Student: The target is a BolA family transcriptional regulator from bacteria, though the chain shown may be only one domain of it. Target sequence: MMEPAAVQALIQAKIPDSLAIVADEAGDKEHFSADVISPSFEGLSRIQQHQLVYKALDGLVGGAIHALALRTWTPSRWASRA
The binder is a nanobody, a single antibody domain that reaches its target mainly through three loops, CDR1 to CDR3. Starting binder: QVQLVESGGGLVQAGGSLRLSCAASGATFSELIMTWFRQAPGKEREFVAAVREDGISTTYLPSVKGRFTISRDNAKNTVYLQMSSLKPEDTAVYYCGGLKVSYYSLRDQKYYWGQGTQVTVSS

A model of the two together, with the target as the first chain:
């Protein structure tokens, strides 16, 4: 089982220009929601952006991270949500 | 609940430097992700930089990376943006932001904004 903060740290270590915000909404340390913001997502499709995050997690999704509800953001789209 | 007050804006010539400060009150500063955004006239608000709670993990807009440095002083409840090698395109109102995260729900996150400080870079 992983803490949300550990998932955040792993994403940011592998995507060092990112801000990762992870929540354990079920409270079970297996099902996570994440917002990941990165300038490196500019010009990428949503699928490509998600692939970068899954690659950063190195196959942990489906294992230690049982499920991940993922949203990816460019910084400008993130700013607009506020 | 949380109040953010920016200072340090002004008029500066291209190539110059400026340091922005943002003082926080009304919440535990050490629990906030601190950010800088900017908005030029007629444009959408743009992310500039962020620093996580640990004061080490930083993220930058690519066009400012290497020129701007975000830092924080948790003892003073203050975040800084050191800007150097300024260009006319850096002209904007700069907003300090604080994000209180929730490890229980992305919906419970709270984002706080300052009033902004004007930075004008002349050629």
């Amino acid at each position: 089982m992983m803490e949300p903060a550990a998932v955040q740290a792993l994403i940011q270590a592998k995507i060092p220009d990112s801000l990762a915000i992870v929540a354990d909404e079920a409270g079970d340390k297996e099902h996570f929601s994440a917002d990941v913001i990165s300038p490196s997502f500019e010009g990428l499709s949503r699928i490509q952006q998600h692939q970068l995050v899954y690659k950063a997690l190195d196959g942990l999704v489906g294992g230690a991270i049982h499920a991940l509800a993922l949203r990816t953001w460019t910084p400008s789209r993130w700013a607009s949500r506020a | 609940q949380v109040q953010l007050v920016e200072s340090g804006g002004g008029l500066v010539q291209a190539g110059g430097s400026l340091r922005l400060s943002c003082a926080a009150s009304g919440a535990t500063f050490s629990e906030l992700i601190m950010t800088w955004f900017r908005q030029a006239p007629g444009k959408e608000r743009e992310f500039v930089a962020a620093v996580r709670e640990d004061g080490i993990s930083t993220t930058y807009l690519p066009s400012v990376k290497g020129r701007f440095t975000i830092s924080r002083d948790n003892a003073k409840n203050t975040v800084y943006l050191q800007m150097s090698s300024l260009k006319p395109e850096d002209t904007a109102v700069y907003y300090c932001g604080g994000l209180k995260v929730s490890y229980y729900s992305l919906r419970d996150q709270k984002y706080y904004w300052g009033q902004g400080t004007q930075v004008t870079v002349s050629s």
What does the binding site look like?

Tutor: Residue numbers simply count along each chain. The target's site has a greasy strand surface, with L19, A20, I21, V22 and A23 at its heart and S33 and A34 beside them. Around it lie a helix carrying P4, A5, Q8 and Q12, an acidic patch with D17, D24 and E25, and a far edge with P75, W78, A79 and R81. In the starting binder, CDR3 covers the strands: L99, V101 and L106 all pack on the target's I21, and Y103 reaches P4 and A5. In CDR2, R52 and T59 meet Q12 and the D17 to A20 stretch, while CDR1's I33 sits on L19. Framework residues F37 and F47 touch W78, P75 and A79.

Student: How are the changes judged?

Tutor: Structures and outcomes alike are computed from modelled interfaces; nothing here is measured by experiment. Each trial is compared with the baseline, the best design so far.

Student: The first trial is R52S, in CDR2. True or false: it strengthens binding to the target?

Tutor: False; binding is predicted to get much weaker, so the baseline stays as it is. In the baseline, R52 hydrogen-bonds to the target's Q12 and to the backbone of A20, and lies against L19. Serine is too short to replace all of that, which may be the reason. The model also finds no reliable placement for this variant, so its new contacts can't be read.

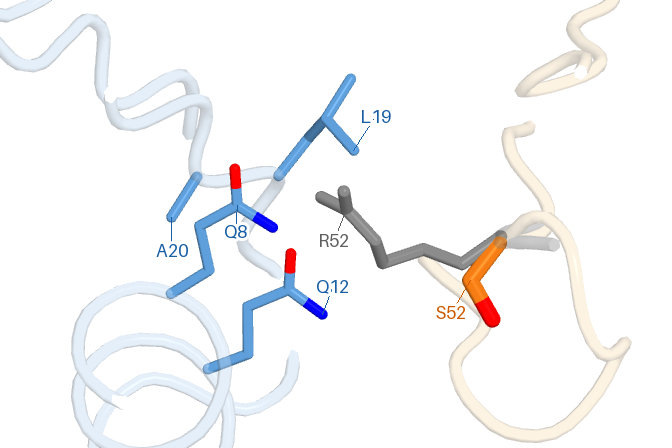
R52S laid onto the earlier design's pose, with the old side chain gray, the new one orange and target residues Q8, Q12, L19 and A20 blue. Dashes in these pictures mark polar contacts in a single prediction; the description keeps to bonds found in a majority of the models.

Student: Next come two CDR3 replacements together, Y104R and Y111E. Stronger binder, weaker binder, or no change?

Tutor: Stronger binder, by prediction, and the pair becomes the new baseline. Y111 only grazes the target's W78 and R81, whereas E111 forms a salt bridge with R81. That pairing of opposite charges is a plausible source of the gain. R104 keeps the same light contact with A23, D24 and E25 that Y104 had. The two changes arrive together, though, so neither can be given the credit.

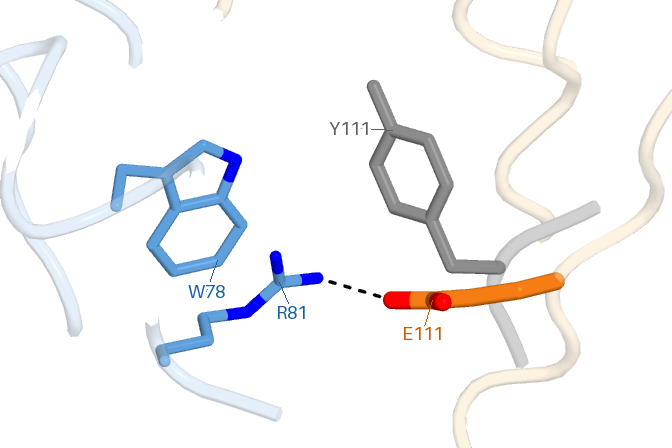
Y111E near target residues W78 and R81.

Student: Now I33W in CDR1 with Y103K in CDR3. Are they tolerated without loss of affinity?

Tutor: No, a large loss of affinity is predicted, and the baseline is kept. I33 packs on the target's L19. Y103 lies on P4 and A5, hydrogen-bonds to Q8 and shares a backbone-to-backbone hydrogen bond with D24. Lysine has no aromatic ring to lay on P4 and A5, which may be part of the trouble. With no trustworthy pose for the variant, the damage can't be divided between the two positions.

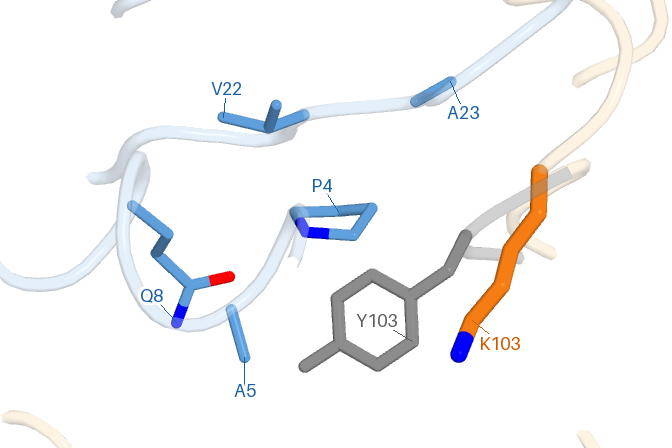
Y103K near target residues P4, A5, Q8, V22 and A23.

Student: R52S comes up again, this time on the baseline that carries R104 and E111. True or false: it strengthens binding?

Tutor: True, binding is predicted to improve, and S52 joins the baseline. S52 merely brushes Q12 and L19, so the arginine's hydrogen bonds are gone, as is one from T59 to the backbone of S18. In exchange, I33 now also packs on I21, E53 hydrogen-bonds to Q8, and S57 packs on Q12. Perhaps the smaller side chain leaves its neighbours room to settle.

Student: Yet the same replacement failed on the starting binder.

Tutor: Yes, so its predicted effect depends on the rest of the design. The contacts don't show why.

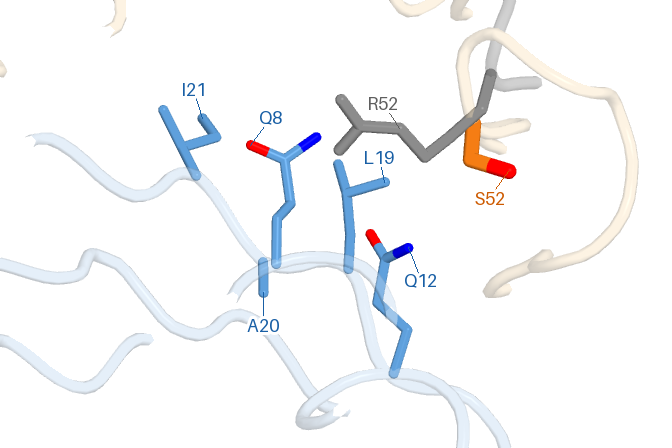
R52S near target residues Q8, Q12, L19, A20 and I21.

Student: The next trial pairs S102W and R104K, both in CDR3. Which bin: stronger, weaker, or no change?

Tutor: Weaker binder, by a wide predicted margin; the baseline stands. S102 lightly touches the target's V22 and A23, and R104 lightly touches A23, D24 and E25. Lysine keeps the positive charge, so bulky tryptophan in place of small serine is the more drastic change and may be the one that doesn't fit. That is only a suspicion, because the variant has no dependable pose and the two were not tried apart.

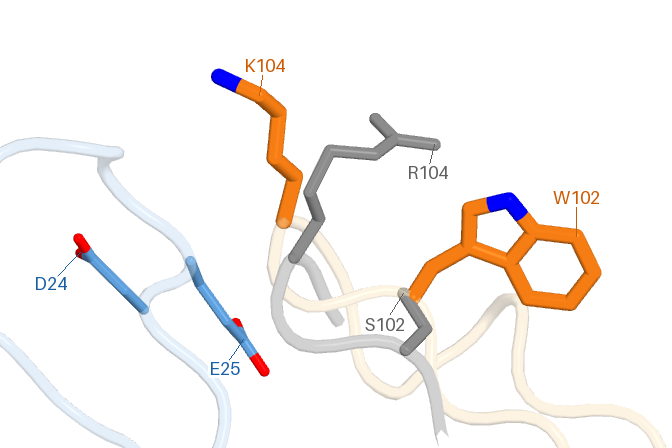
S102W and R104K near target residues D24 and E25.

Student: E53Q, in CDR2. Is it tolerated without loss of affinity?

Tutor: Yes, and affinity is even predicted to improve, so Q53 enters the baseline. Glutamate and glutamine both hydrogen-bond to the target's Q8. What changes is the charge: glutamine is neutral, which may suit a target with several acidic residues nearby. Elsewhere, T59 gains hydrogen bonds to the backbone of S18 and L19, and the backbone of L106 gains one to E25, while I33 loses its packing on I21.

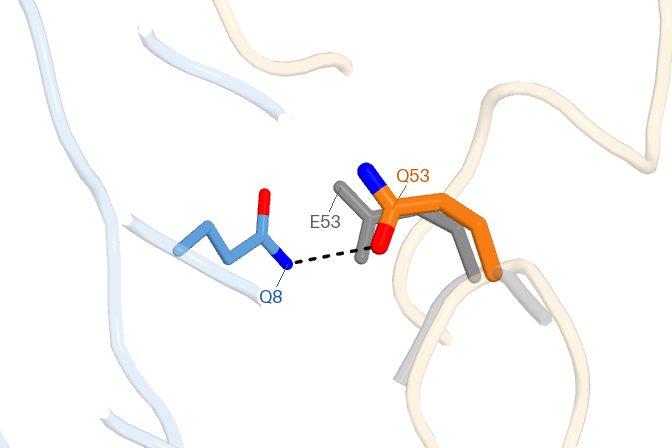
E53Q near target residue Q8.

Student: L99F with R104L, again in CDR3. True or false: they strengthen binding?

Tutor: False; binding is predicted to get much weaker, and the baseline is unchanged. L99 packs on the target's I21, but F99 packs on W78 instead. L104 makes the same light contacts as R104. The pose shifts more widely too: T59 loses its hydrogen bonds to the backbone of S18 and L19, and P62 comes off P39. The larger phenylalanine may not fit where leucine did, though the paired change leaves this unproven.

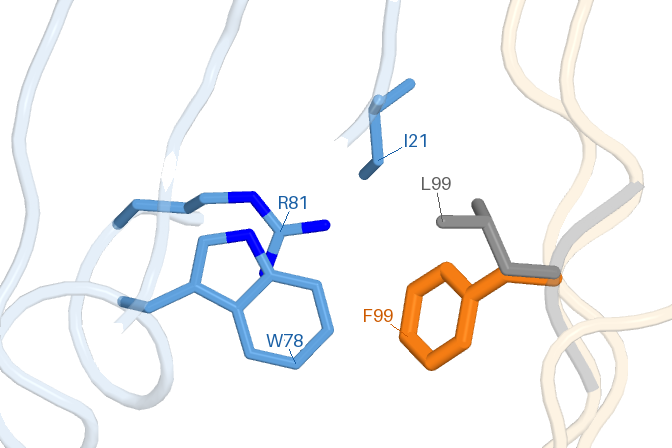
L99F near target residues I21, W78 and R81.

Student: T58A in CDR2, along with R104L. Stronger binder, weaker binder, or no change?

Tutor: No change is predicted, to within what the ranking can tell, so the baseline is kept. Both T58 and A58 only skim P16, D17 and S18, and L104 touches what R104 touched. Some contacts are reshuffled: T59 swaps its two backbone hydrogen bonds for packing on S18, and L99 moves from I21 to W78. The likeliest reading is that neither side chain does much here. It also makes R104L a less likely culprit in the previous trial.

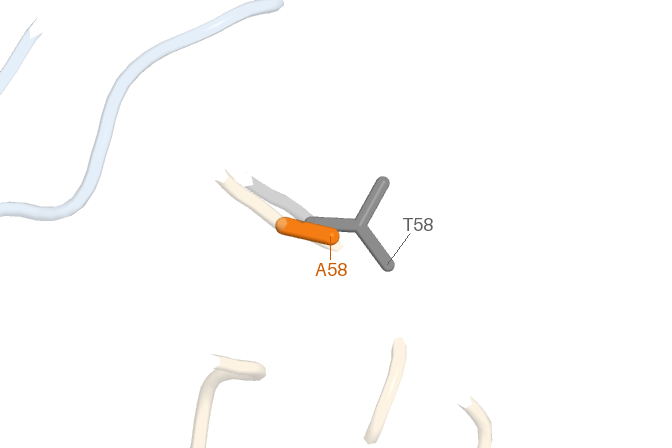
T58A, with no target residue close enough to be drawn.

Student: Y103G, on its own. Is it tolerated without loss of affinity?

Tutor: No, affinity is predicted to be lost, and the baseline stays. G103 keeps the backbone-to-backbone hydrogen bond with D24, but the packing on P4 and A5 disappears with the side chain. Since this is a single replacement, the loss can be laid at this position: the tyrosine side chain seems to be worth having.

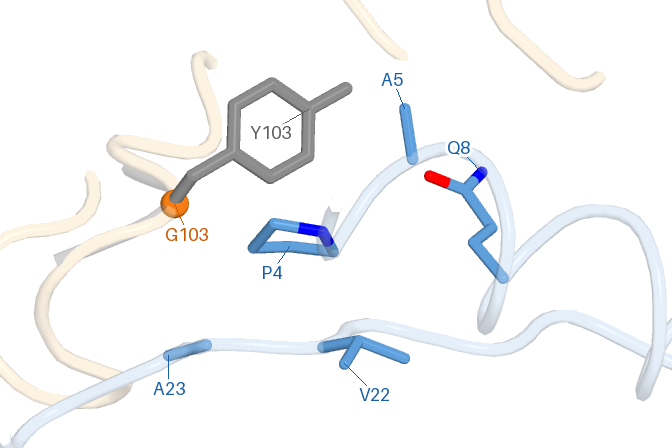
Y103G near target residues P4, A5, Q8, V22 and A23.

Student: R104L returns, now with Q109F, also in CDR3. True or false: binding gets stronger?

Tutor: False; a much weaker binder is predicted, and the baseline holds. Q109 packs on the target's I21, while F109 only grazes R81. L99 also leaves I21 for W78, and T59 loses its hydrogen bonds to the backbone of S18 and L19. Because R104L made no clear difference alongside T58A, suspicion falls on the bulky, greasy F109, though the pair was never separated.

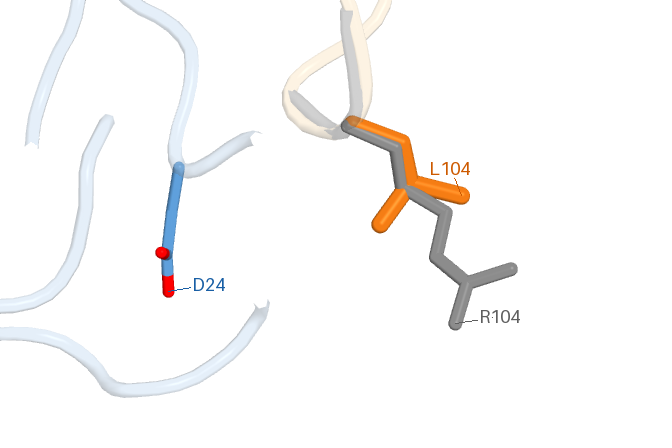
R104L near target residue D24.

Student: R104V by itself. Which bin?

Tutor: No change, according to the prediction, and the baseline remains. V104 has the same faint contacts with A23, D24 and E25 as R104. An arginine beside two acidic residues might look valuable, but losing its charge costs nothing noticeable here, probably because the side chain hardly engages them.

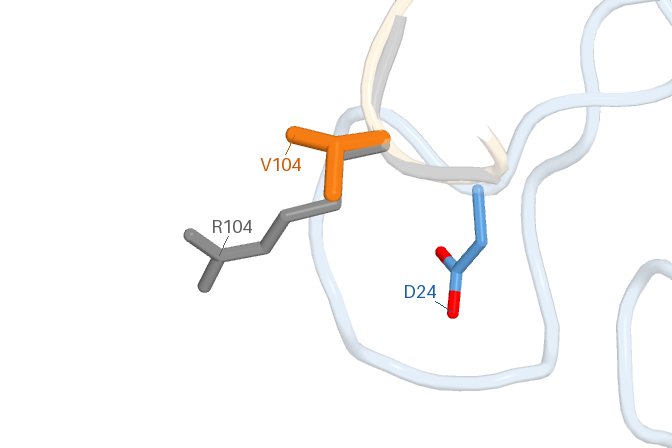
R104V near target residue D24.

Student: S57L in CDR2 with S105R in CDR3. Are these tolerated?

Tutor: No, a large loss of affinity is predicted, so the baseline is retained. S57 packs on the target's Q12 and hydrogen-bonds to it; L57 gives that up and packs on A9. R105 does gain packing on E25, where S105 had only a light touch. Meanwhile Q53 loses its hydrogen bond to Q8, and F47 comes off W78. A bulky, greasy leucine beside polar Q12 may be a poor match, but the two replacements can't be told apart.

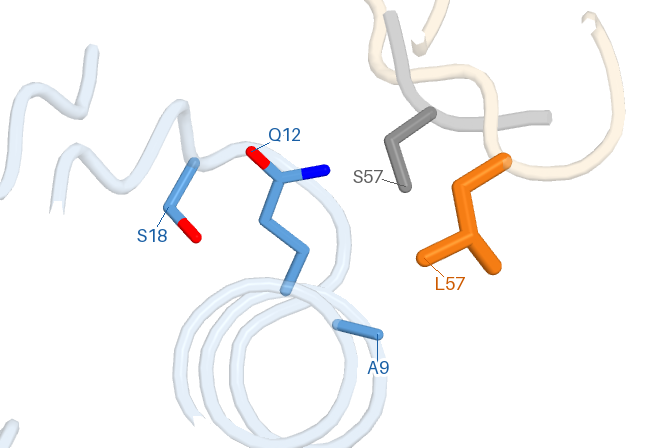
S57L near target residues A9, Q12 and S18.

Student: S52N with R104K. True or false: they strengthen binding?

Tutor: False; binding is predicted to weaken greatly, and the baseline stays. N52 actually gains a hydrogen bond to Q12, which S52 only brushes. But S57 loses its own hydrogen bond to Q12, and T59 loses one to the backbone of L19. K104 touches the same residues as R104. These swaps don't account for so large a drop, and the pair leaves the blame open.

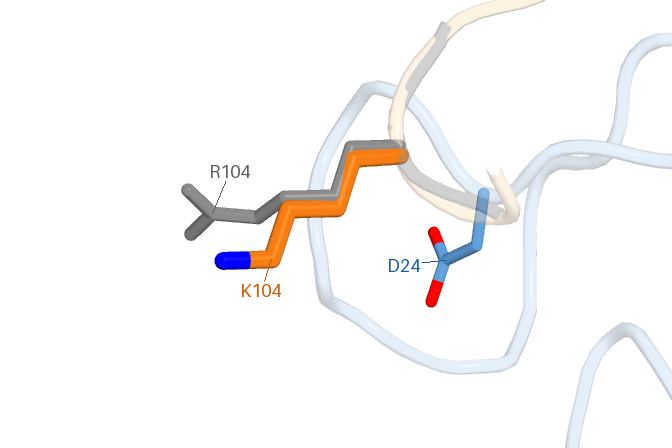
R104K near target residue D24.

Student: S57A with Q109N. Stronger, weaker, or no change?

Tutor: Stronger binder, by prediction, and both replacements join the baseline. A57 still packs on Q12 but drops the serine's hydrogen bond, and N109 touches I21 more lightly than Q109 did. T59 trades its hydrogen bonds to the backbone of S18 and L19 for packing on S18, and Y103 gains a hydrogen bond to Q8. On paper that is as much lost as gained, so the contacts don't really explain the improvement, nor which change brings it.

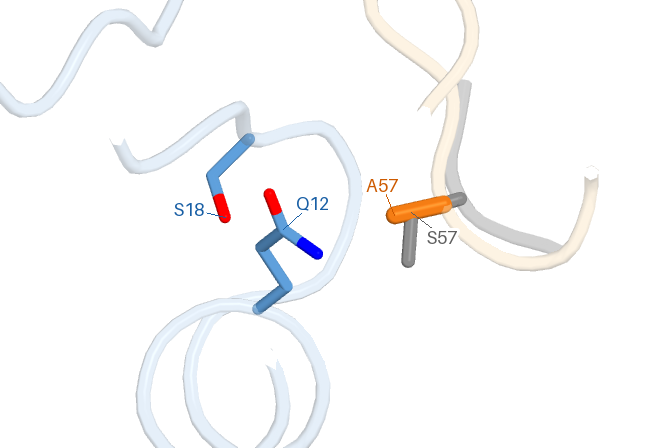
S57A near target residues Q12 and S18.

Student: S52N again, now with its CDR2 neighbour Q53W. Is the pair tolerated?

Tutor: No, affinity is predicted to fall sharply, and the baseline is kept. Q53 hydrogen-bonds to the target's Q8, and W53 only grazes it. N52 has light contact with Q12 and L19, much as S52 does. Y103 also loses its hydrogen bond to Q8, and T59 its packing on S18. Tryptophan is large and mostly greasy, which may suit polar Q8 badly, but N52 could share the blame.

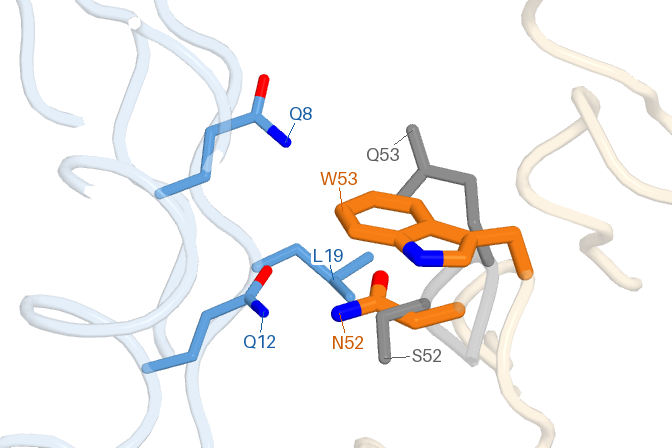
S52N and Q53W near target residues Q8, Q12 and L19.

Student: S105V, alone. True or false: it strengthens binding?

Tutor: False; binding is predicted to get weaker, so the baseline stays. S105 packs on the target's E25, while V105 only skims A23 and E25. R104 gains a backbone-to-backbone hydrogen bond with E25, but that doesn't make up for it. A likely reason is that greasy valine is a poor neighbour for a charged glutamate.

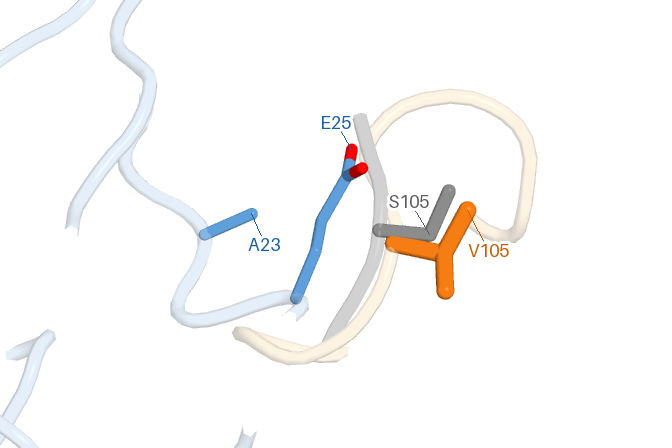
S105V near target residues A23 and E25.

Student: Y103F, which removes only the tyrosine's hydroxyl. Which bin?

Tutor: No change is predicted, and the baseline is kept. F103 still packs on P4 and A5 and keeps the backbone-to-backbone hydrogen bond with D24; only the hydrogen bond to Q8 goes. Set beside the loss with Y103G, this suggests that the ring matters more than the hydroxyl.

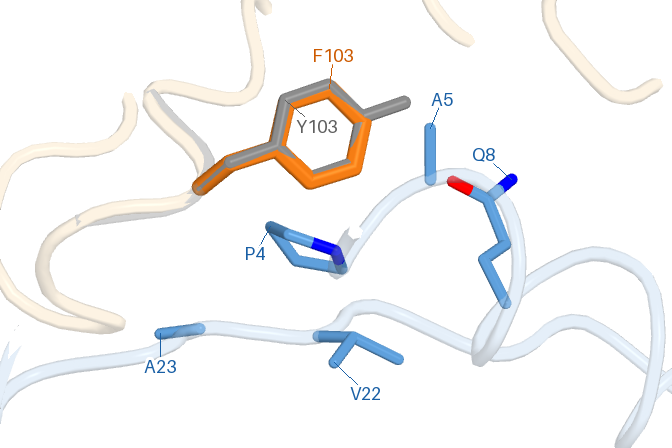
Y103F near target residues P4, A5, Q8, V22 and A23.

Student: So which design is the overall best?

Tutor: The one carrying Y104R, Y111E, R52S, E53Q, S57A and Q109N, predicted to bind far better than the starting binder. Final sequence: QVQLVESGGGLVQAGGSLRLSCAASGATFSELIMTWFRQAPGKEREFVAAVSQDGIATTYLPSVKGRFTISRDNAKNTVYLQMSSLKPEDTAVYYCGGLKVSYRSLRDNKEYWGQGTQVTVSS

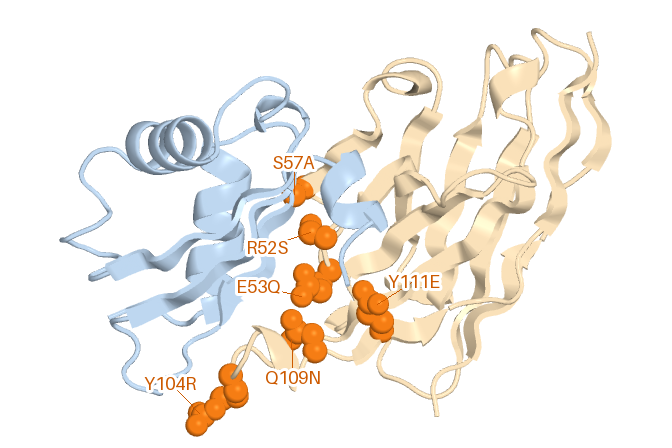
The whole final complex, with the target pale blue, the binder pale orange and the side chains that differ from the start shown as orange spheres.

Student: What does this target want from a binder, then?

Tutor: The predictions favor a greasy CDR3 centre: L99, V101 and L106 cover I21 and its neighbours, and the one trial that enlarged position 99 did badly, though with a partner. At 103 they favor an aromatic ring on P4 and A5; tyrosine and phenylalanine rank alike, glycine loses, and lysine failed in company. A glutamate at 111 can pair with R81, a promising match that was tested only alongside Y104R.

In CDR2, small or neutral polar side chains look best. Serine at 52 helps in the improved design but not in the original. Glutamine at 53 keeps the bond to Q8 without a negative charge, and alanine at 57 sits well against Q12. T59 and K65 meet D17, though neither was varied.

Position 104 is forgiving of arginine, leucine or valine, while lysine appeared only in failed pairs. At 105, serine beats valine. What to avoid, on this evidence, is bulk: tryptophan at 33, 53 or 102, phenylalanine at 99 or 109, and leucine at 57 all sat in pairs that ranked far worse, so each is a warning and not a proven fault.